Tuning a minibinder against a YchJ family protein

A tryptophan, with its broad indole ring, stands out at the binding site of this YchJ family protein from Flavobacterium sp. It sits on a helix, near strands that carry further aromatic side chains. The binder is a helical protein of 63 residues.

Target sequence: MNHTNPCPCGSHLTLEECCLPYIQYEAMVTTSEKLMRSRFTAFYLHDAEYLYKTTHVSQKKYTNKSDILTWAQQNIWQKLEILNSTENTVEFKAYYLDENKIQQIHHEKSTFILFQNHWFYVDGKFY

Starting binder: GLSPEEFAREFRRRNPKMYRRVLGDDDPDLSPEEKARRLLAAAVALFASPKALRRLVARYQAQ

Predicted structure:
């Protein structure tokens, strides 16, 4: 019958129709919101490579894939709620269970930049 | 609010492993502002940083 593995990003599409082509580099991300959705899905899938590659170069030297992977693996990512999107910003709440199985809510307004036709995560303000 | 020096000190207390990974051993040439900038960049890049760091970052950024 069904189906279908709904995309973790909350778009109401399946993973295969929504974020997976971006994460597999089979389609180009065209908006900051799509980048945010695909980055959340990459956390859910533990794809540290995608997360590292979509981080702007200004941040990469203070970041490493091992830390990203460890963090993604320590949590159970539950859902993403987009509160507002502009061309270059996305405000969202990400819901997850931490290593002690306690629900956490991460509220952030992230900033993105389009550089050489690719979207990158630059930084964010935490609430 | 928090000064850059206070932020770095609290960061070290709350997550000494990440502090060391980002800054290494004490580097006398780094200003408190540069230390804070590097720690902030690392915490933000983790997306939804550990609970203790998330609150510290939010407090620092509220300035």
């Amino acid at each position: 019958m069904n189906h279908t593995n709904p995309c973790p990003c909350g778009s109401h599409l399946t993973l295969e129709e929504c974020c997976l082509p971006y994460i597999q580099y089979e389609a180009m991300v065209t908006t900051s919101e799509k980048l945010m959705r695909s980055r959340f899905t990459a956390f859910y899938l533990h794809d540290a490579e995608y997360l590292y590659k979509t981080t702007h170069v200004s941040q990469k030297k203070y970041t490493n894939k091992s830390d990203i992977l460890t963090w993604a693996q320590q949590n159970i990512w539950q859902k993403l709620e987009i509160l507002n999107s502009t061309e270059n910003t996305v405000e969202f709440k990400a819901y997850y269970l931490d290593e002690n199985k306690i629900q956490q809510i991460h509220h952030e307004k992230s900033t993105f930049i389009l550089f050489q036709n690719h979207w990158f995560y630059v930084d964010g303000k935490f609430y | 609010g928090l000064s850059p020096e206070e932020f770095a000190r609290e960061f070290r207390r709350r997550n000494p492993k990440m502090y060391r990974r980002v800054l290494g051993d004490d580097d006398p040439d780094l200003s408190p502002e540069e230390k804070a900038r590097r720690l902030l960049a690392a915490a933000v890049a983790l997306f939804a940083s550990p609970k203790a760091l998330r609150r510290l970052v939010a407090r620092y950024q509220a300035q």

All structures and binding outcomes here are computed, with no laboratory measurement behind them. Each trial mutates the best design so far and is compared with it.

The first trial is A58N. Binder Ala58, in helix 4, rests against target Phe126 and Tyr127. Where this mutation is made, predicted affinity slips. The variant cannot be placed reliably, but a larger, polar amide plausibly fits these rings less well than a methyl group does.

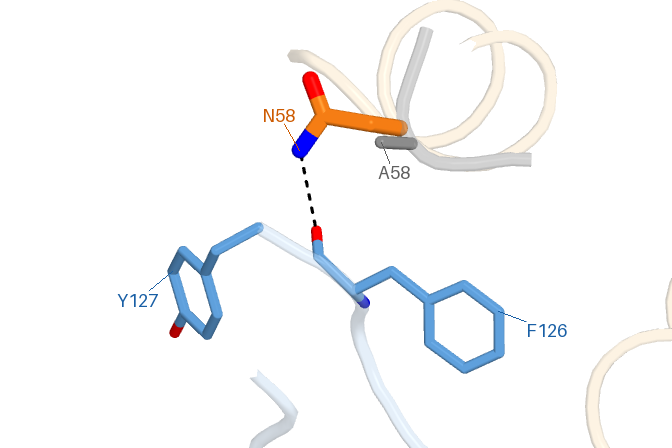
A58N beside target Phe126 and Tyr127, with the old side chain gray, the new one orange and target residues blue. Dashes in these pictures mark polar contacts in a single prediction; a bond that most other predictions lack is treated as absent in the text.

R37F+V44Y changes helix 3. Binder Arg37 hydrogen-bonds to target Tyr62, while Val44 nestles against target Tyr121, Asp123 and Phe126. The mutant shows greatly diminished binding in the prediction. Its position is uncertain; phenylalanine cannot keep arginine's hydrogen bond, and tyrosine may be too bulky for the valine's space.

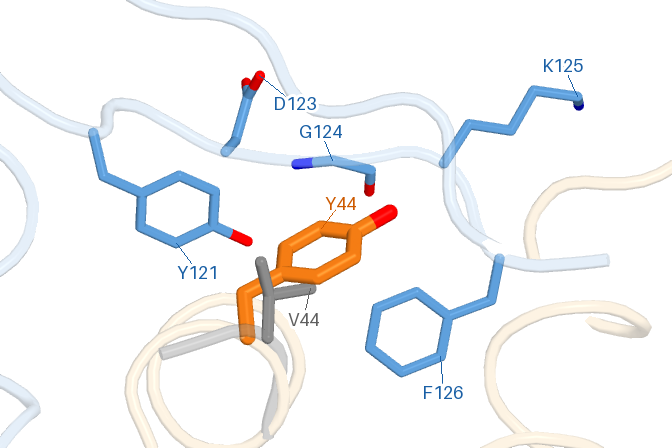
V44Y, laid onto the earlier design's pose, near target Tyr121, Asp123 and Phe126.

V44I+F47G+A48G alters the same valine and the loop after helix 3. Binder Phe47 sits among target Met36, Phe40, Phe43, Trp77, Phe92 and Ala94, and Ala48 meets target Tyr96 and His106. The predicted effect on binding is strongly detrimental. No dependable complex emerges. Adjacent glycines may strip away packing and loosen the loop, though the mutations cannot be judged separately.

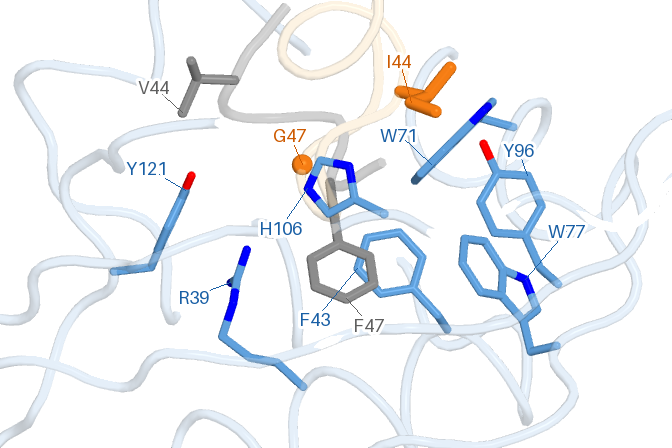
F47G and V44I with target Phe43, Trp71, Trp77 and Tyr121.

L46N+F47H+A48G changes that loop pair along with binder Leu46, which ends helix 3 against target Asp67, Ile68 and Trp71. According to the prediction, this variant binds better, and it becomes the best design so far. Asn46 hydrogen-bonds to the backbone of target Tyr62 and Asn64, His47 lies against target Phe43 and Tyr121, and Gly48 only grazes target Phe126. Binder Lys51 also gains a salt bridge to target Asp98. The segment seems to reseat itself, trading greasy contacts for polar ones, with the credit shared.

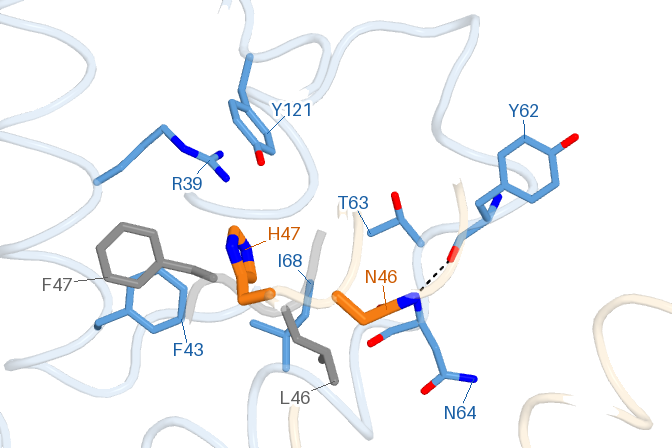
F47H and L46N among target Phe43, Tyr62, Asn64 and Tyr121.

In helix 3, A45E replaces a binder alanine that now touches target Tyr62. Given this mutation, the variant is expected to fall far short in binding. There is no trustworthy structure, but a long, charged side chain probably cannot fit where a methyl group sat.

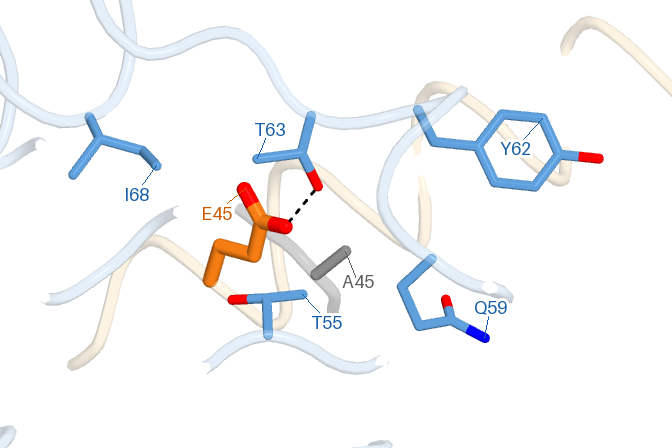
A45E near target Gln59, Tyr62 and Thr63.

R21Y+A43L+R54K spans three helices. Binder Arg21 forms a salt bridge with target Asp67, Ala43 skims target Phe126, and Arg54 lies along target His106 and Phe126. The predicted interaction suffers badly. With the arrangement unresolved, suspects include the lost salt bridge and the loss of arginine's flat guanidinium group, which suits aromatic neighbors.

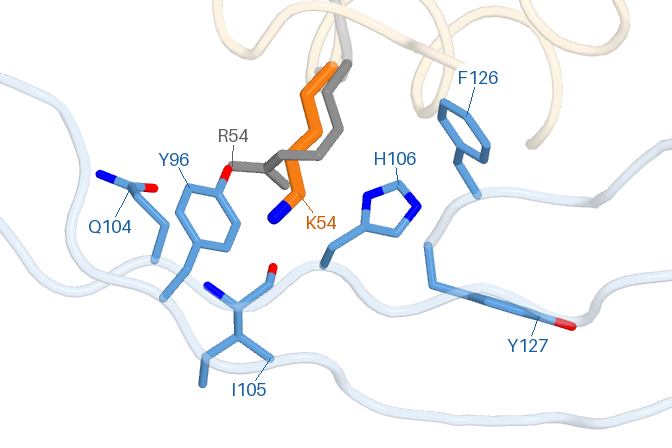
R54K, laid onto the earlier design's pose, near target His106 and Phe126.

Next comes A42F+K51P. Binder Ala42 contacts target Tyr62, and Lys51, at the start of helix 4, pairs with target Asp98. With these mutations, computed affinity climbs, and both are carried forward. Phe42 stays on Tyr62, Pro51 meets target Gln104, and binder Asn46 gains a hydrogen bond to target Thr63. Proline often suits a helix's first turn, so added rigidity may outweigh the lost salt bridge, although its effect is not isolated.

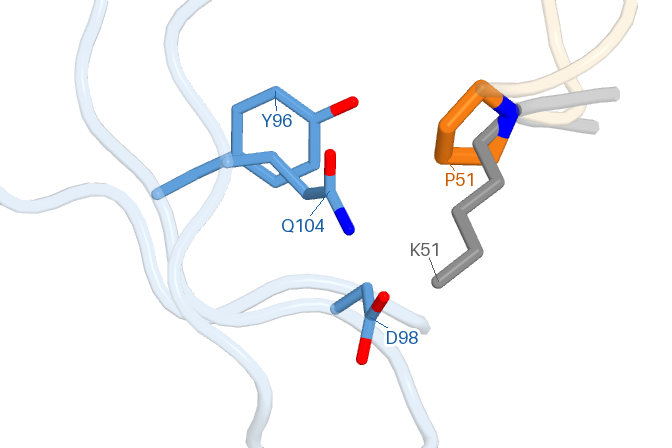
K51P beside target Tyr96, Asp98 and Gln104.

R20E+V22I falls in helix 2, where binder Arg20 has no lasting target contact and Val22 just brushes target Tyr62. The mutant's predicted binding is diminished. Neither new side chain engages the target steadily, and the contacts offer little explanation.

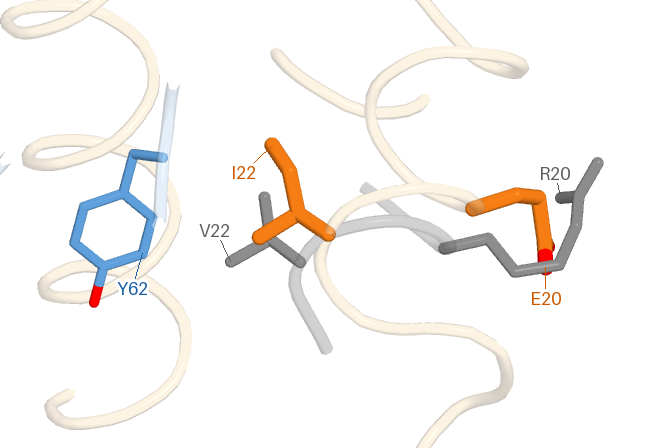
V22I and R20E with target Tyr62.

L40A+S49P+R54E changes binder Leu40, which stays off the target, loop residue Ser49, which touches target Trp71, and Arg54, on target His106 and Phe126. The effect on modelled binding is severely unfavorable. The complex is poorly defined. Charge reversal, a constrained loop or weaker packing within the binder could each contribute.

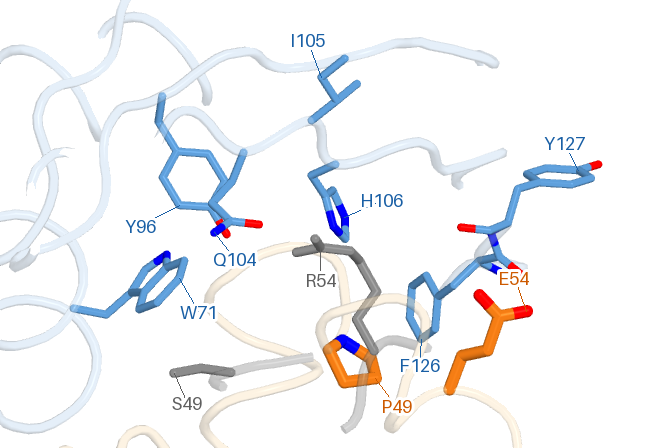
R54E and S49P with target Trp71, His106 and Phe126.

In A45T+G48M+Q61W, binder Ala45 starts against target Gln59, Tyr62 and Thr63, Gly48 lightly touches target Phe126, and Gln61 hydrogen-bonds to the backbone of target Gly124 and Phe126. The prediction has this variant binding far worse than the best design so far. It finds no clear placement. All three side chains grow, so crowding is plausible, and tryptophan lacks glutamine's amide for pairing with backbone.

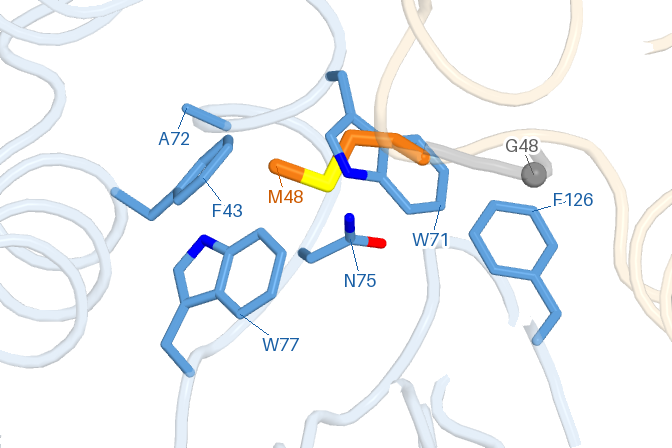
G48M, laid onto the earlier design's pose, near target Phe43, Trp71 and Trp77.

P28D+F42A changes binder Pro28, in a loop with no steady target contact, and returns Phe42, on target Tyr62, to alanine. This variant is expected to surpass the best design so far in binding, and replaces it. Asp28 stays off the target, Ala42 still meets Tyr62, and binder Arg55 gains a hydrogen bond to target Gln104. The contacts do not settle the cause, but the phenyl ring appears dispensable, hinting that proline drove the earlier gain.

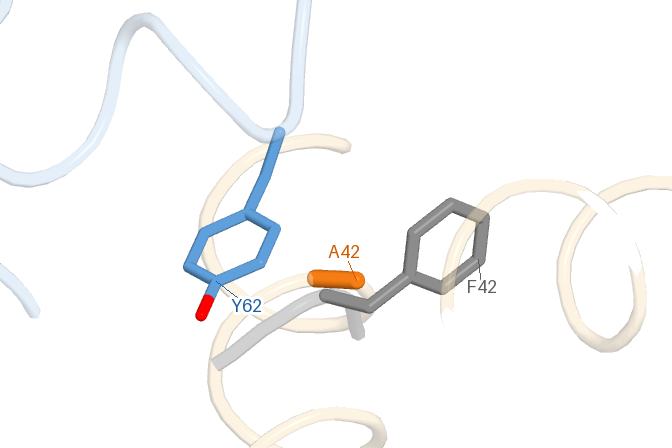
F42A beside target Tyr62.

H47L+R55E replaces binder His47, against target Phe43, Trp71 and Tyr121, and Arg55, bonded to target Gln104. The computed interaction suffers heavily. Leu47 shifts toward target Met36 and Phe92, Glu55 makes no steady contact, and binder Asn46 loses hydrogen bonds to target Tyr62 and Thr63. Leucine may pull the loop away from its polar anchors, though the charge reversal could matter too.

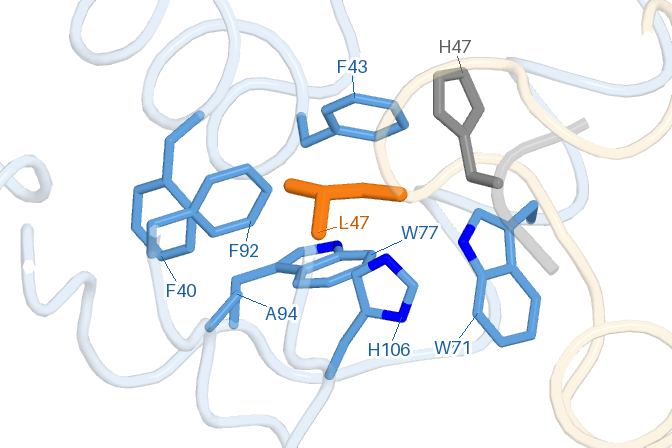
H47L among target Phe43, Trp71 and Phe92.

S49W+P51L+R54L puts hydrophobic residues where binder Ser49 meets target Trp71, Pro51 meets target Gln104, and Arg54 lies on target His106 and Phe126 while bonding to the Tyr127 backbone. Where these mutations are made, predicted affinity drops sharply. No convincing binding geometry results. Extra bulk may crowd the loop, and leucine cannot supply arginine's hydrogen bond.

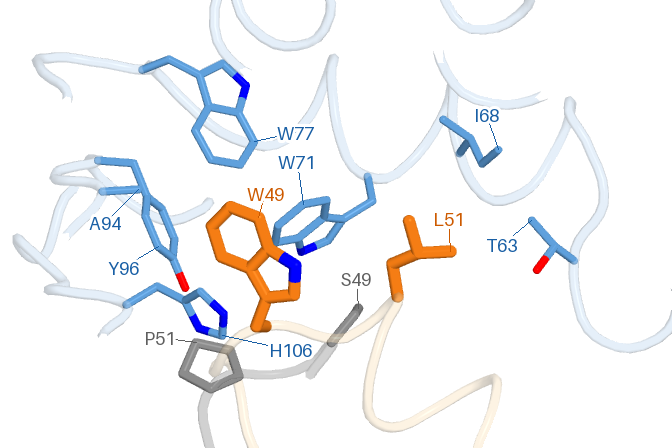
S49W and P51L near target Trp71, Tyr96 and His106.

S49A+P51A+R55Y revisits binder Ser49, on target Trp71, together with Pro51 and Arg55, both on target Gln104. The mutant's modelled binding is much diminished. Ala49 and Tyr55 make no lasting contact, and Ala51 only brushes target Tyr96. Binder His47 gains hydrogen bonds to target Arg39 and Glu108, but Asn46 loses target Thr63 and Arg54 leaves target Phe126. New hydrogen bonds apparently cannot compensate for the disturbed fit.

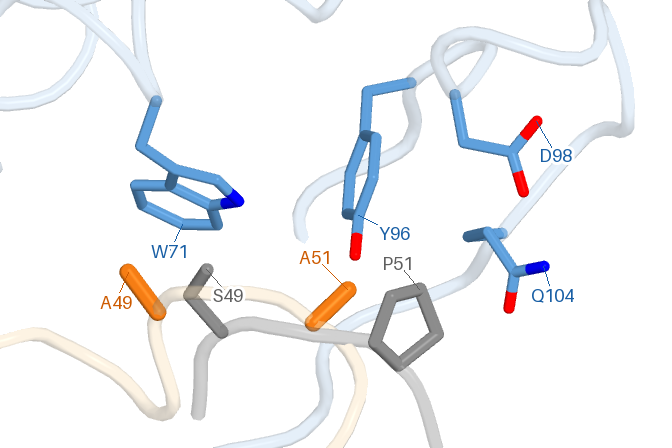
P51A and S49A with target Trp71, Tyr96 and Gln104.

R21E+R38M+V44T alters binder Arg21, paired with target Asp67, Arg38, at the fringe of target Tyr62, and Val44, against target Asp123 and Phe126. The predicted effect on binding is markedly detrimental. Glu21 loses the salt bridge, Met38 remains marginal, and Thr44 keeps only Phe126. Repulsion from Asp67 and a more polar residue at position 44 are both plausible costs.

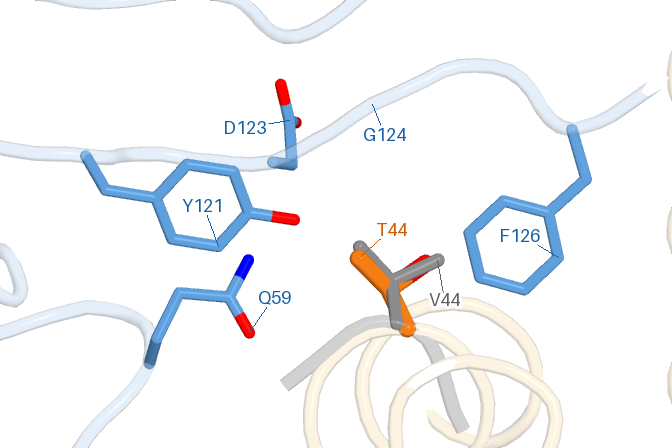
V44T near target Asp123, Gly124 and Phe126.

V44A+R59D shortens that valine on target Asp123 and Phe126 and reverses the charge of binder Arg59, which has no steady target contact. According to the prediction, the variant binds far more weakly. Ala44 keeps Asp123 and gains a backbone hydrogen bond to target Tyr121, but loses Phe126, while Asp59 stays off the target. The lost packing is a likely cause, though R59D could act indirectly.

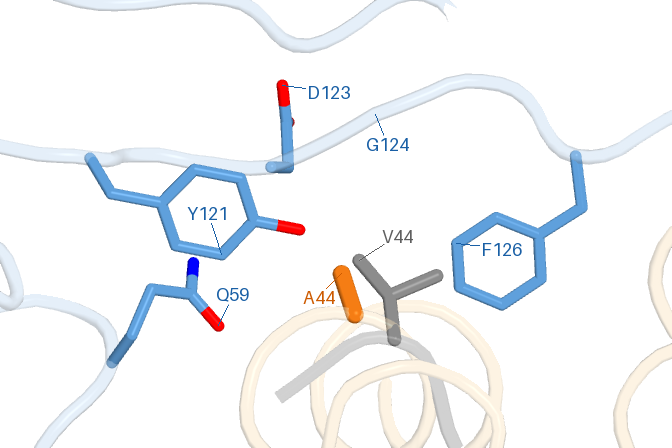
V44A near target Tyr121, Asp123 and Phe126.

R38S+A58G trims binder Arg38, scarcely touching target Tyr62, and Ala58, seated on target Phe126 and Tyr127. Given this pair, the variant is expected to fall short in binding. Ser38 remains peripheral, and Gly58 retains only a glancing contact with Phe126. Removing the methyl group probably costs both packing and helix stability.

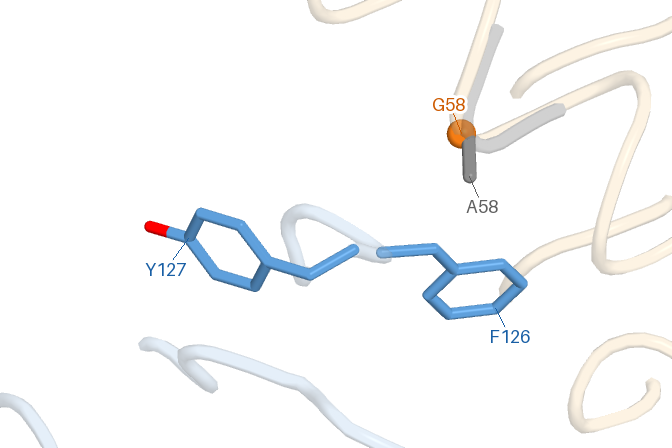
A58G beside target Phe126 and Tyr127.

V44I, on its own, adds a carbon to the binder side chain lying against target Asp123 and Phe126. The predicted interaction benefits, and the mutation is kept. Ile44 holds both contacts and also reaches target Gly124, apparently filling the space more fully. Its earlier failure therefore probably reflects the accompanying glycines or the different loop setting.

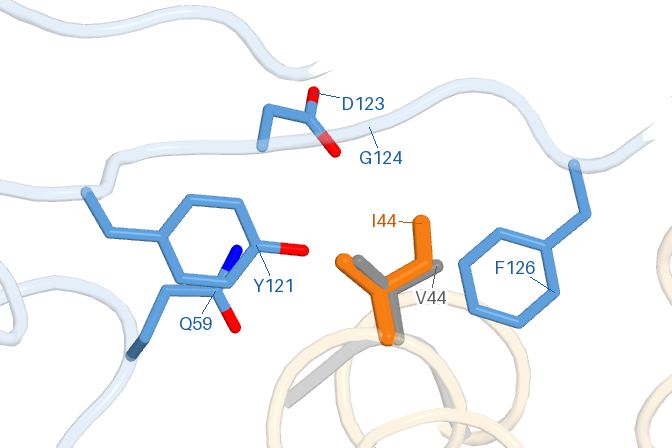
V44I against target Asp123, Gly124 and Phe126.

This variant is the overall best. It carries P28D+V44I+L46N+F47H+A48G+K51P, has a confidently modelled interface, and is predicted to bind far better than the starting design.

Final binder: GLSPEEFAREFRRRNPKMYRRVLGDDDDDLSPEEKARRLLAAAIANHGSPPALRRLVARYQAQ

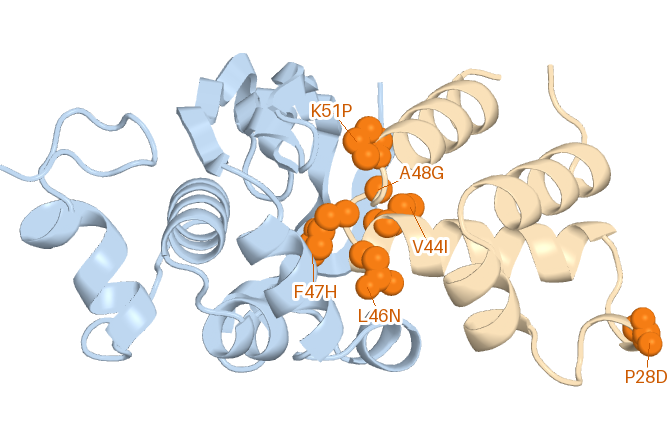
The final complex, with the target pale blue, the binder pale orange and side chains that differ from the start as orange spheres.

Against this target, the predictions favor close packing around target Phe126: isoleucine at binder position 44, alanine at 58, and the retained Arg54 and Val57, with Gln61 bonding to nearby backbone. Beside target Gln59, Tyr62 and Thr63, they favor a small Ala45 followed by a hydrogen-bonding Asn46. The best design then places His47 on target Phe43 and Tyr121, keeps Gly48 and Ser49 small, and starts helix 4 with Pro51 against target Trp71 and Gln104. Binder Arg21 and Arg55 supply polar links to target Asp67 and Gln104. Many of these preferences rest on combined mutations, so they are less certain than those tested singly at 44, 45 and 58. The predictions argue against glutamate at 45 and asparagine at 58 and, more tentatively, against shrinking position 44, adding bulk to the loop, or replacing the arginines at 21, 54 and 55.